The target is an R3H domain-containing protein from the unclassified Parcubacteria group.

Target sequence: MEIMGLKNYLEELLAKIGFQNFEIETQEIPTEKFVKFMIKTDSQDESSGLLIGKGGENLWAFETVLKTILQKMKNDSEWRVSLDVNNYRTIYEEKLREFARKAAYQVALTKKPMELPPMSPKDRRVIHLEISLRSDVMTESIGEGKERHIIIKPQEEE

Starting nanobody (VHH), numbered sequentially rather than by an antibody scheme: QVQLVESGGGLVQPGGSLRLSCAASGFKSRIDLMGWYRQAPGKQRELVARFVDDGTITYADSVKGRFTISGDNAKNTVYLQMNSLKPEDTAVYYCNAVTYSSADGSTPKSYWGQGTQVTVSS

Co-folded model of the target and the binder:
Amino acid sequence: MEIMGLKNYLEELLAKIGFQNFEIETQEIPTEKFVKFMIKTDSQDESSGLLIGKGGENLWAFETVLKTILQKMKNDSEWRVSLDVNNYRTIYEEKLREFARKAAYQVALTKKPMELPPMSPKDRRVIHLEISLRSDVMTESIGEGKERHIIIKPQEEE
Amino acid sequence: QVQLVESGGGLVQPGGSLRLSCAASGFKSRIDLMGWYRQAPGKQRELVARFVDDGTITYADSVKGRFTISGDNAKNTVYLQMNSLKPEDTAVYYCNAVTYSSADGSTPKSYWGQGTQVTVSS
């Protein structure tokens, strides 16, 4: 299957750039259009920092490459790939969700809008989806480019 | 027209199992999140389980290990397998879907089904 071929490609790539002690766990969601790769290395190994890069930029670049390859293999632009190293992305996103929940709670309590710091589209999506779980507040992205950020507002209806 | 249709609710004895289904239809854009909420009489609606299209799954602490959410993206369907049911699981269970267009990127949109009753009677 193309998924196993993509895993082998990732293994070869990691080996060629100098990583020796790693495992790759693969998770397919019941739909065949999403796959997650988790690279497991020694958590104190500085090599994982090289995979992640500044602010996760290397990790996202690798993910984009894998996604492009998989979409071409499948001839289907709906396929998605998630790449993570030692739960770095998972932990980062859970902290974002916790931040979002606290901000939403504050807006619900005070009934006053709150503007969040500028964030990437990816981070804003995590927050938007987390806050969409509740009905007492709503979210909106405002601003452009690097200034684009979320405003959380009370939901005025009932 | 957008529709979310729940099925599979009913009456069951403590320790029993039920499987809920929610079928989504009429969506013009991709569904970013599907999930299950429940509301017992006199209580606020609470998250049970959710599934985001990036593979993220979240469960309420009260159902971890007993409930399993799964999906079929080709059919825009989400399932909730409920095992080891307890009287406190008695509630109306609602299907939820959320869409969020990255092109527009402004505001997510939330859709709800009419709910299906689950009753766990001792």
């Amino acid at each position: 299957m193309e998924i196993m071929g993509l895993k082998n490609y990732l293994e070869e790539l990691l080996a060629k750039i100098g990583f020796q002690n790693f495992e790759i766990e693969t998770q397919e969601i019941p739909t065949e259009k999403f796959v997650k790769f988790m690279i497991k290395t020694d958590s104190q190994d500085e090599s994982s920092g090289l995979l992640i890069g500044k602010g996760g930029e290397n990790l996202w670049a690798f993910e984009t490459v894998l996604k492009t390859i998989l979409q071409k293999m499948k001839n289907d632009s709906e396929w998605r790939v998630s790449l993570d190293v030692n739960n770095y992305r998972t932990i980062y996103e859970e902290k974002l969700r916790e931040f979002a929940r606290k901000a939403a709670y504050q807006v619900a309590l005070t009934k006053k809008p709150m503007e969040l710091p500028p964030m990437s589209p990816k981070d804003r999506r995590v927050i938007h989806l987390e806050i969409s779980l509740r009905s007492d507040v709503m979210t909106e992205s405002i601003g452009e480019g690097k200034e684009r950020h979320i405003i959380i507002k009370p939901q005025e209806e009932e | 027209q957008v529709q979310l249709v729940e099925s599979g609710g009913g009456l069951v004895q403590p320790g029993g199992s039920l499987r809920l289904s929610c079928a989504a239809s009429g969506f013009k854009s991709r569904i970013d999140l599907m999930g299950w909420y429940r509301q017992a009489p006199g209580k606020q609606r609470e998250l049970v389980a959710r599934f985001v299209d990036d593979g993220t799954i979240t469960y309420a602490d009260s159902v971890k290990g007993r409930f399993t959410i799964s999906g079929d993206n080709a059919k825009n369907t989400v399932y909730l397998q409920m095992n080891s049911l307890k009287p406190e699981d008695t509630a109306v269970y609602y299907c939820n879907a959320v869409t969020y267009s990255s092109a527009d990127g402004s505001t997510p949109k939330s859709y709800w089904g009419q709910g299906t009753q689950v009753t766990v009677s001792s």

All structures and outcomes below are computed predictions, and none has been checked by experiment.

## K28T and T107N

The first variant combines K28T in CDR1 with T107N in CDR3 and ranks far below the starting design, which remains the template for further substitutions. Binder Lys28 has no stable contact to lose, while Thr107 hydrogen-bonds to the backbone of target Thr139. The variant cannot be placed reliably on the target, and neither substitution can be singled out.

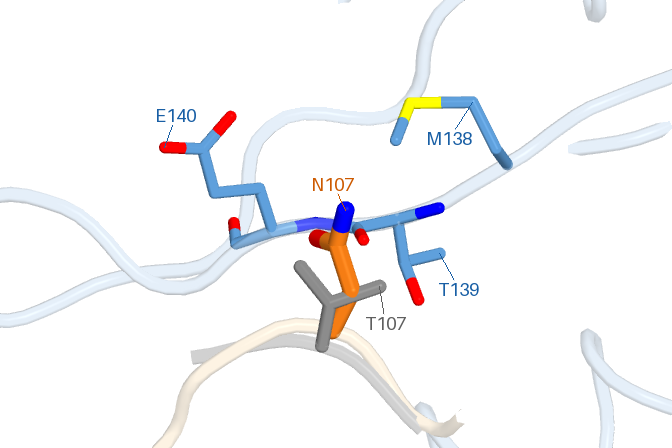
T107N near target Met138, Thr139 and Glu140, with the old side chain in gray, the new one in orange and target residues in blue. Here and below, any dashes link polar atoms that lie close in one sampled model; the text follows the consensus of the predictions, so the two can differ.

## Y100L

Y100L in CDR3 is disfavored by the calculation. The tyrosine lies against target Arg125 and His128; leucine keeps Arg125 but trades His128 for Leu129. Binder Asp104 gains salt bridges to target Arg124 and Arg148, yet these apparently do not offset the altered packing.

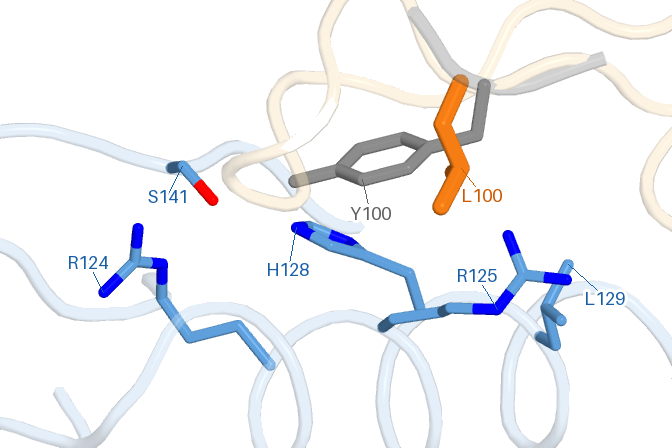
Y100L with target Arg125, His128 and Leu129.

## Y100I and G105A

Together, Y100I and G105A in CDR3 are predicted to be tolerated, ranking about level with the template, which is kept. Isoleucine rests on target His128 and Leu129, giving up Arg125. Alanine retains the glycine's backbone hydrogen bond to target Ser141, adds others to Arg124 and His128, and nestles against Pro121, Arg124 and Arg125. One substitution may compensate for the other.

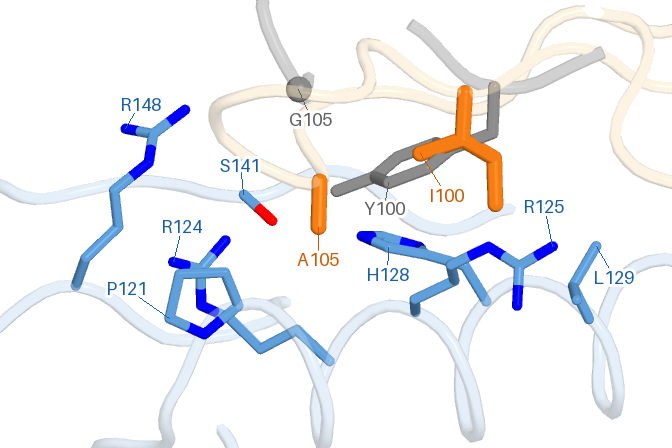
G105A and Y100I among target Pro121, Arg124, Arg125, His128, Leu129 and Ser141.

## R30A and Y100E

Pairing R30A in CDR1 with Y100E brings a large predicted loss. No dependable complex emerges. The variant removes both the arginine that lies along target Arg80 and the ring that covers target Arg125 and His128. Glutamate complements arginine in charge, but is probably a poor replacement for that broad packing surface.

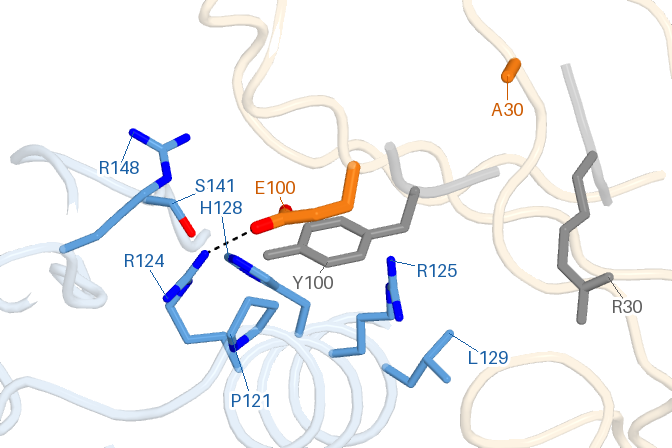
The Y100E and R30A variant, shown around target Arg124, Arg125, His128 and Leu129.

## V98M

V98M in CDR3 ranks far lower than the template. The valine sits against target Ser132, on a helix. With the longer, more flexible methionine, the nanobody has no well-defined position, so there are no new contacts to explain the result.

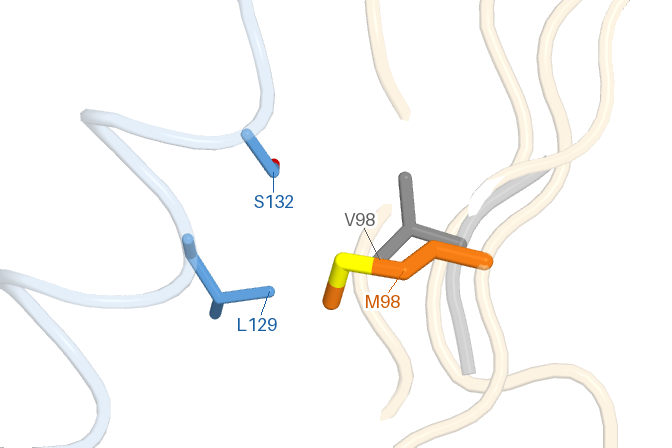
V98M beside target Leu129 and Ser132.

## V98M and T107N

Combining V98M with T107N is favored by the calculation, and this variant becomes the template. Methionine reaches target Leu129, a suitable nonpolar partner. Asparagine shifts the backbone hydrogen bond at binder position 107 from target Thr139 to Ser141 and packs against Glu140 and Ser141, along a strand. Binder Arg50 exchanges its salt bridge with target Glu130 for hydrogen bonds to Ser132 and the Leu129 backbone. Since V98M alone ranks far lower, its value appears to depend on having Asn107.

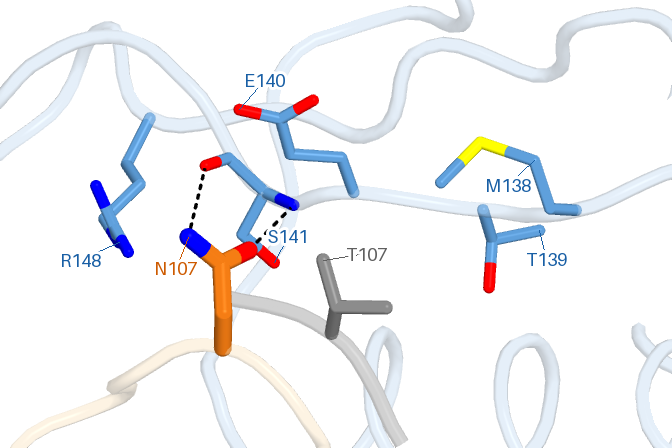
T107N beside target Thr139, Glu140 and Ser141.

## L33A

L33A in CDR1 gives a predicted gain and is carried forward with V98M and T107N. The leucine only grazes target Leu129 and Ser132, and alanine just brushes Leu129, so little direct contact is sacrificed. Meanwhile, binder framework residue Leu47 comes to rest on target Leu133. A smaller side chain may let the helix settle more comfortably against the nanobody.

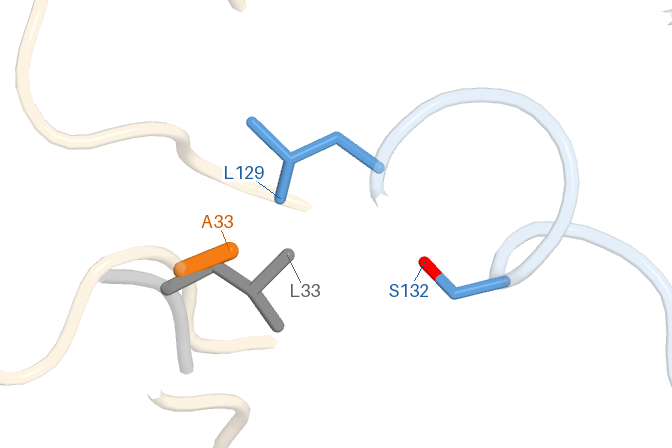
L33A facing target Leu129 and Ser132.

## R30K and P108F

With R30K in CDR1 and P108F in CDR3, the design ranks worse. Lysine preserves the arginine's packing on target Arg80, along with the proximity of like charges. Phenylalanine extends the proline's contact with target His128 to Leu129, but binder Met98 loses both of those partners. The ring may compete with methionine for the same surface, although the two substitutions are not separated here.

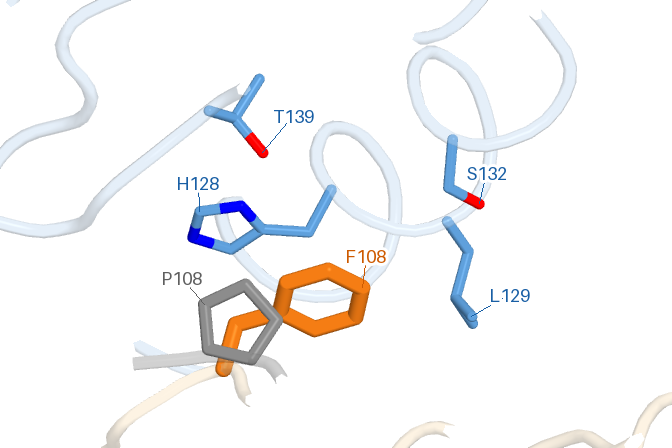
P108F near target His128, Leu129 and Ser132.

## D54F and Y100N

D54F in CDR2 together with Y100N is predicted to be very damaging. Phenylalanine touches target Phe34, as the aspartate already does. Asparagine makes no lasting contact, forfeiting the tyrosine's packing on target Arg125 and His128 and its hydrogen bond to the Pro121 backbone. The nanobody shifts, and binder Asp53 loses its packing and backbone hydrogen bond with target Arg80. A short polar residue at position 100 is a plausible cause, but D54F may contribute.

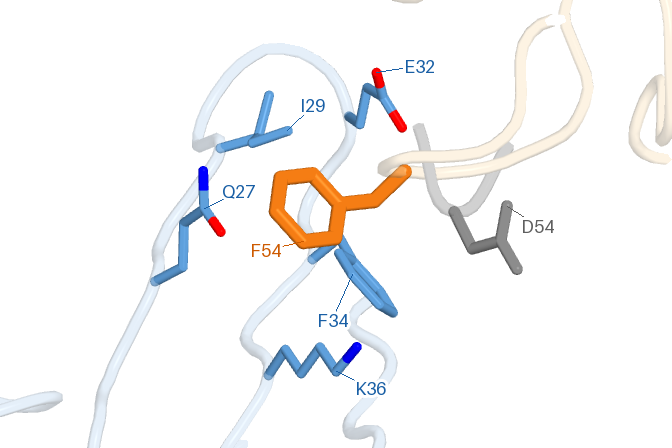
D54F near target Ile29, Glu32 and Phe34.

## A33Y

A33Y is strongly disfavored. Where alanine lightly touches target Leu129, tyrosine leaves the complex without a credible arrangement. Since alanine also outranks leucine here, the likely explanation is limited room beside the helix.

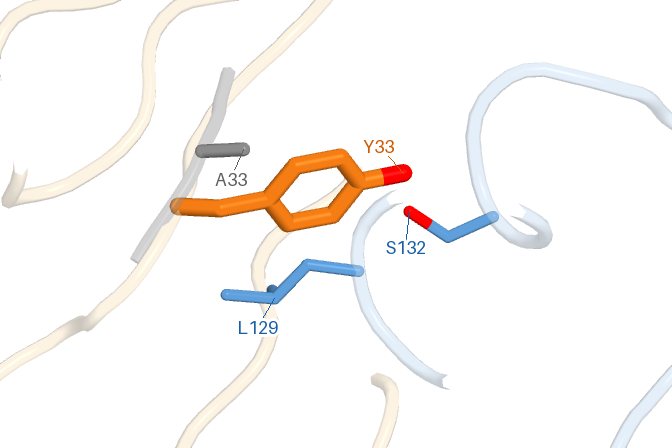
A33Y facing target Leu129 and Ser132.

## F51P and N107P

The variant carrying F51P in CDR2 and N107P in CDR3 ranks much lower. No convincing binding mode is predicted. The substitutions remove the phenylalanine resting on target Glu32 and the asparagine engaging Glu140 and Ser141. Proline also restricts the backbone and lacks an amide hydrogen, so either change could distort the nanobody locally.

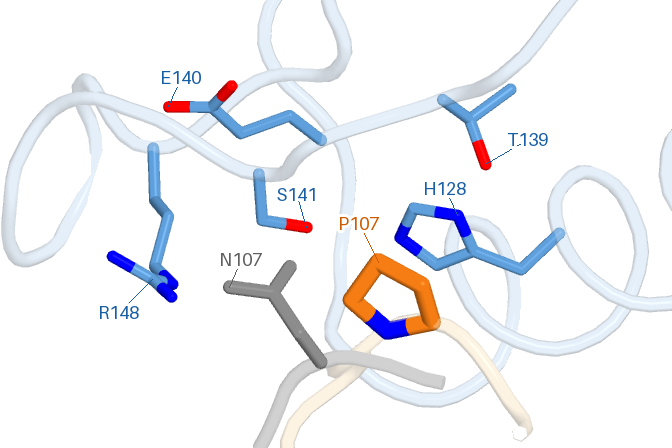
N107P near target Thr139, Glu140 and Ser141.

## D53E

D53E in CDR2 is a predicted loss. Aspartate forms salt bridges with target Arg80 and Arg125, and also packs on Arg80 and makes a backbone hydrogen bond with it. Glutamate keeps both salt bridges but loses the other two interactions, suggesting that its extra methylene spoils a close fit.

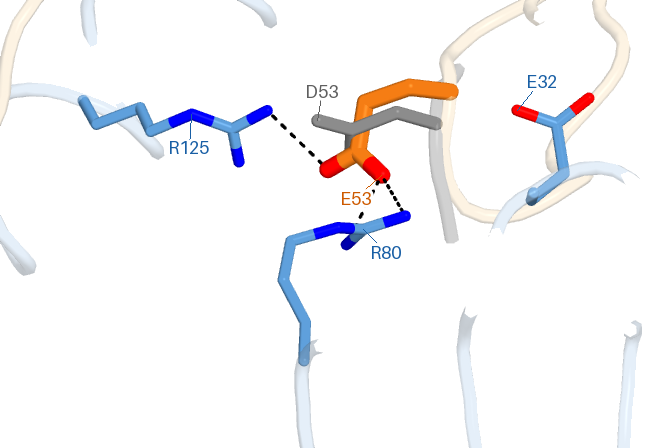
D53E with target Arg80 and Arg125.

## D53N

D53N leaves the ranking essentially unchanged and is not adopted. Asparagine, similar in size to aspartate, preserves the packing and backbone hydrogen bond with target Arg80. It gives up both salt bridges but hydrogen-bonds to target Arg125. Set beside D53E, this implies that length matters more than charge at this position.

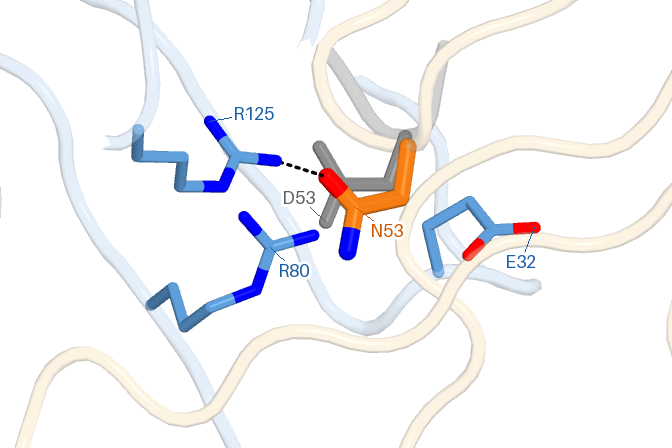
D53N with target Arg80 and Arg125.

## Y100L and K109L

Y100L with K109L, both in CDR3, is predicted to be tolerated, and the template stays as it is. Leu100 loses the tyrosine's hydrogen bond to the target Pro121 backbone but packs on Arg125, His128 and Leu129. Neither lysine nor leucine at binder position 109 holds a contact. Unlike in the earlier Y100L variant, His128 stays covered, which may explain the tolerance, though the template and position 109 also differ.

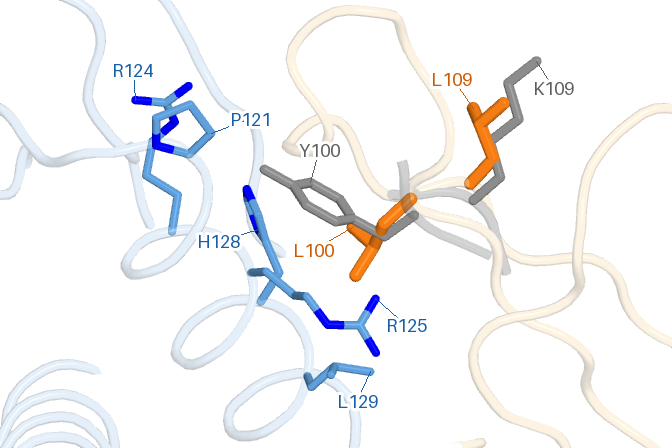
The Y100L and K109L variant, shown around target Pro121, Arg125, His128 and Leu129.

## R30A

On its own, R30A ranks lower. Alanine removes a positive charge close to target Arg80, but it also loses the packing against that residue, and binder Asp32 stops packing on target Arg125. The long side chain's contact seems to be worth more than any repulsion costs.

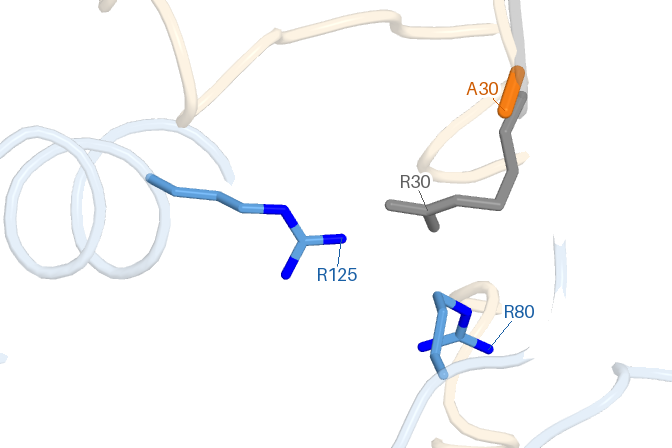
R30A near target Arg80 and Arg125.

## R30S

The calculation disfavors R30S. Serine, like alanine, fails to maintain contact with target Arg80. Binder framework residue Asn73 gains hydrogen bonds to the backbone of target Thr31 and Glu32, but these evidently do not make up for the missing reach.

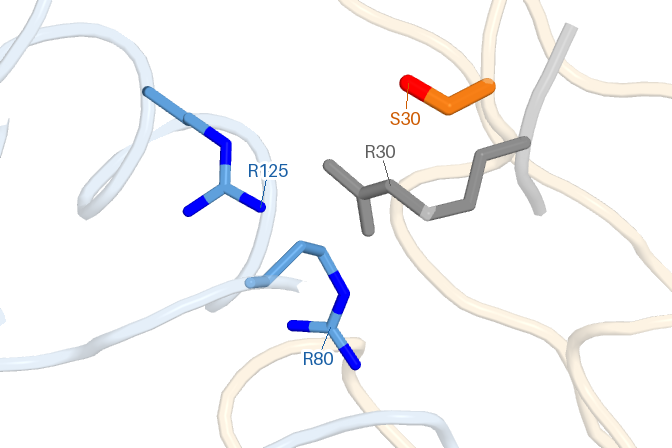
R30S near target Arg80 and Arg125.

## R50S and S106E

R50S in CDR2 with S106E in CDR3 produces a large predicted loss. Serine loses the arginine's hydrogen bonds to target Ser132 and the Leu129 backbone, and its packing on Leu133. Glutamate replaces a serine that only skims target Arg148, forming salt bridges with Arg124 and Arg148 and hydrogen bonds with His128 and Ser141. However, the nanobody moves, and binder Arg30 and Asp53 no longer pack on target Arg80. Either losing the helix anchor or the pull of the new contacts could drive this shift.

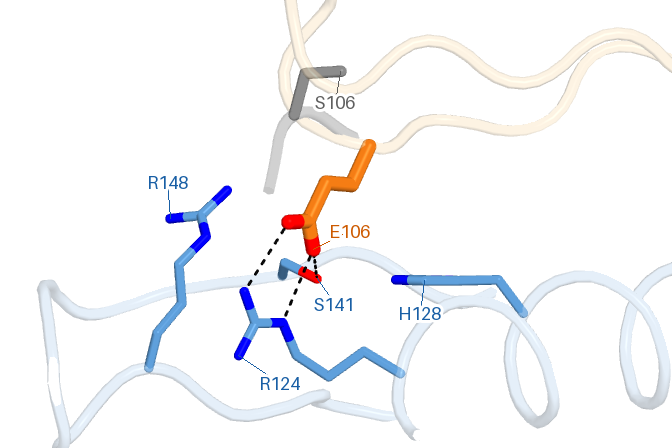
S106E among target Arg124, His128, Ser141 and Arg148.

## Final design and target preferences

The best design carries L33A, V98M and T107N. It ranks far above the starting nanobody, and its predicted interface is of moderate confidence.

Final sequence: QVQLVESGGGLVQPGGSLRLSCAASGFKSRIDAMGWYRQAPGKQRELVARFVDDGTITYADSVKGRFTISGDNAKNTVYLQMNSLKPEDTAVYYCNAMTYSSADGSNPKSYWGQGTQVTVSS

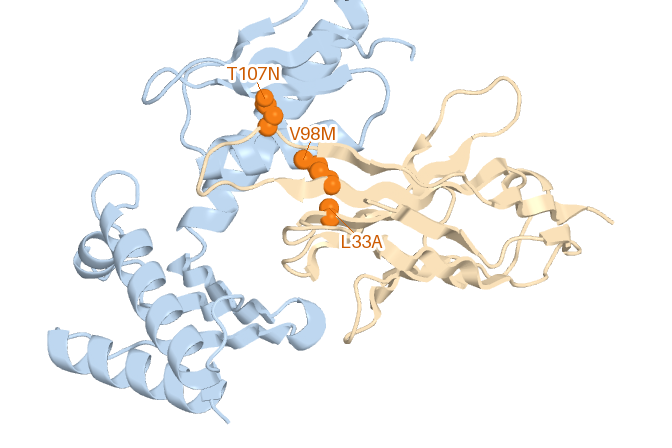
The final complex, with the target in pale blue, the binder in pale orange and the side chains that differ from the start as orange spheres.

The predictions favor a binder that covers the target helix from Pro121 to Leu133. At binder position 100, they prefer a large packing side chain: tyrosine is retained, and leucine or isoleucine is tolerated in some combinations. Binder Met98 and Pro108 cover target His128, with Met98 also reaching Leu129 and Ser132, while Arg50 hydrogen-bonds to the helix and joins Leu47 on target Leu133. Position 33 is best kept small. Met98 is favored in partnership with Asn107, which engages the target strand at Glu140 and Ser141.

Around target Arg80 and Arg125, the calculations favor a long side chain at binder position 30 and a short aspartate or asparagine at 53, with binder Asp32 supplying a salt bridge to Arg125.

The single substitutions argue against bulk at 33, short residues at 30 and extra length at 53. Combined variants give less certain warnings against small or acidic polar residues at 100, phenylalanine at 108, prolines at 51 and 107, and removing Arg50. Extra salt bridges to target Arg124 and Arg148 never accompany a predicted gain, so preserving close packing appears to matter more than adding charge pairs.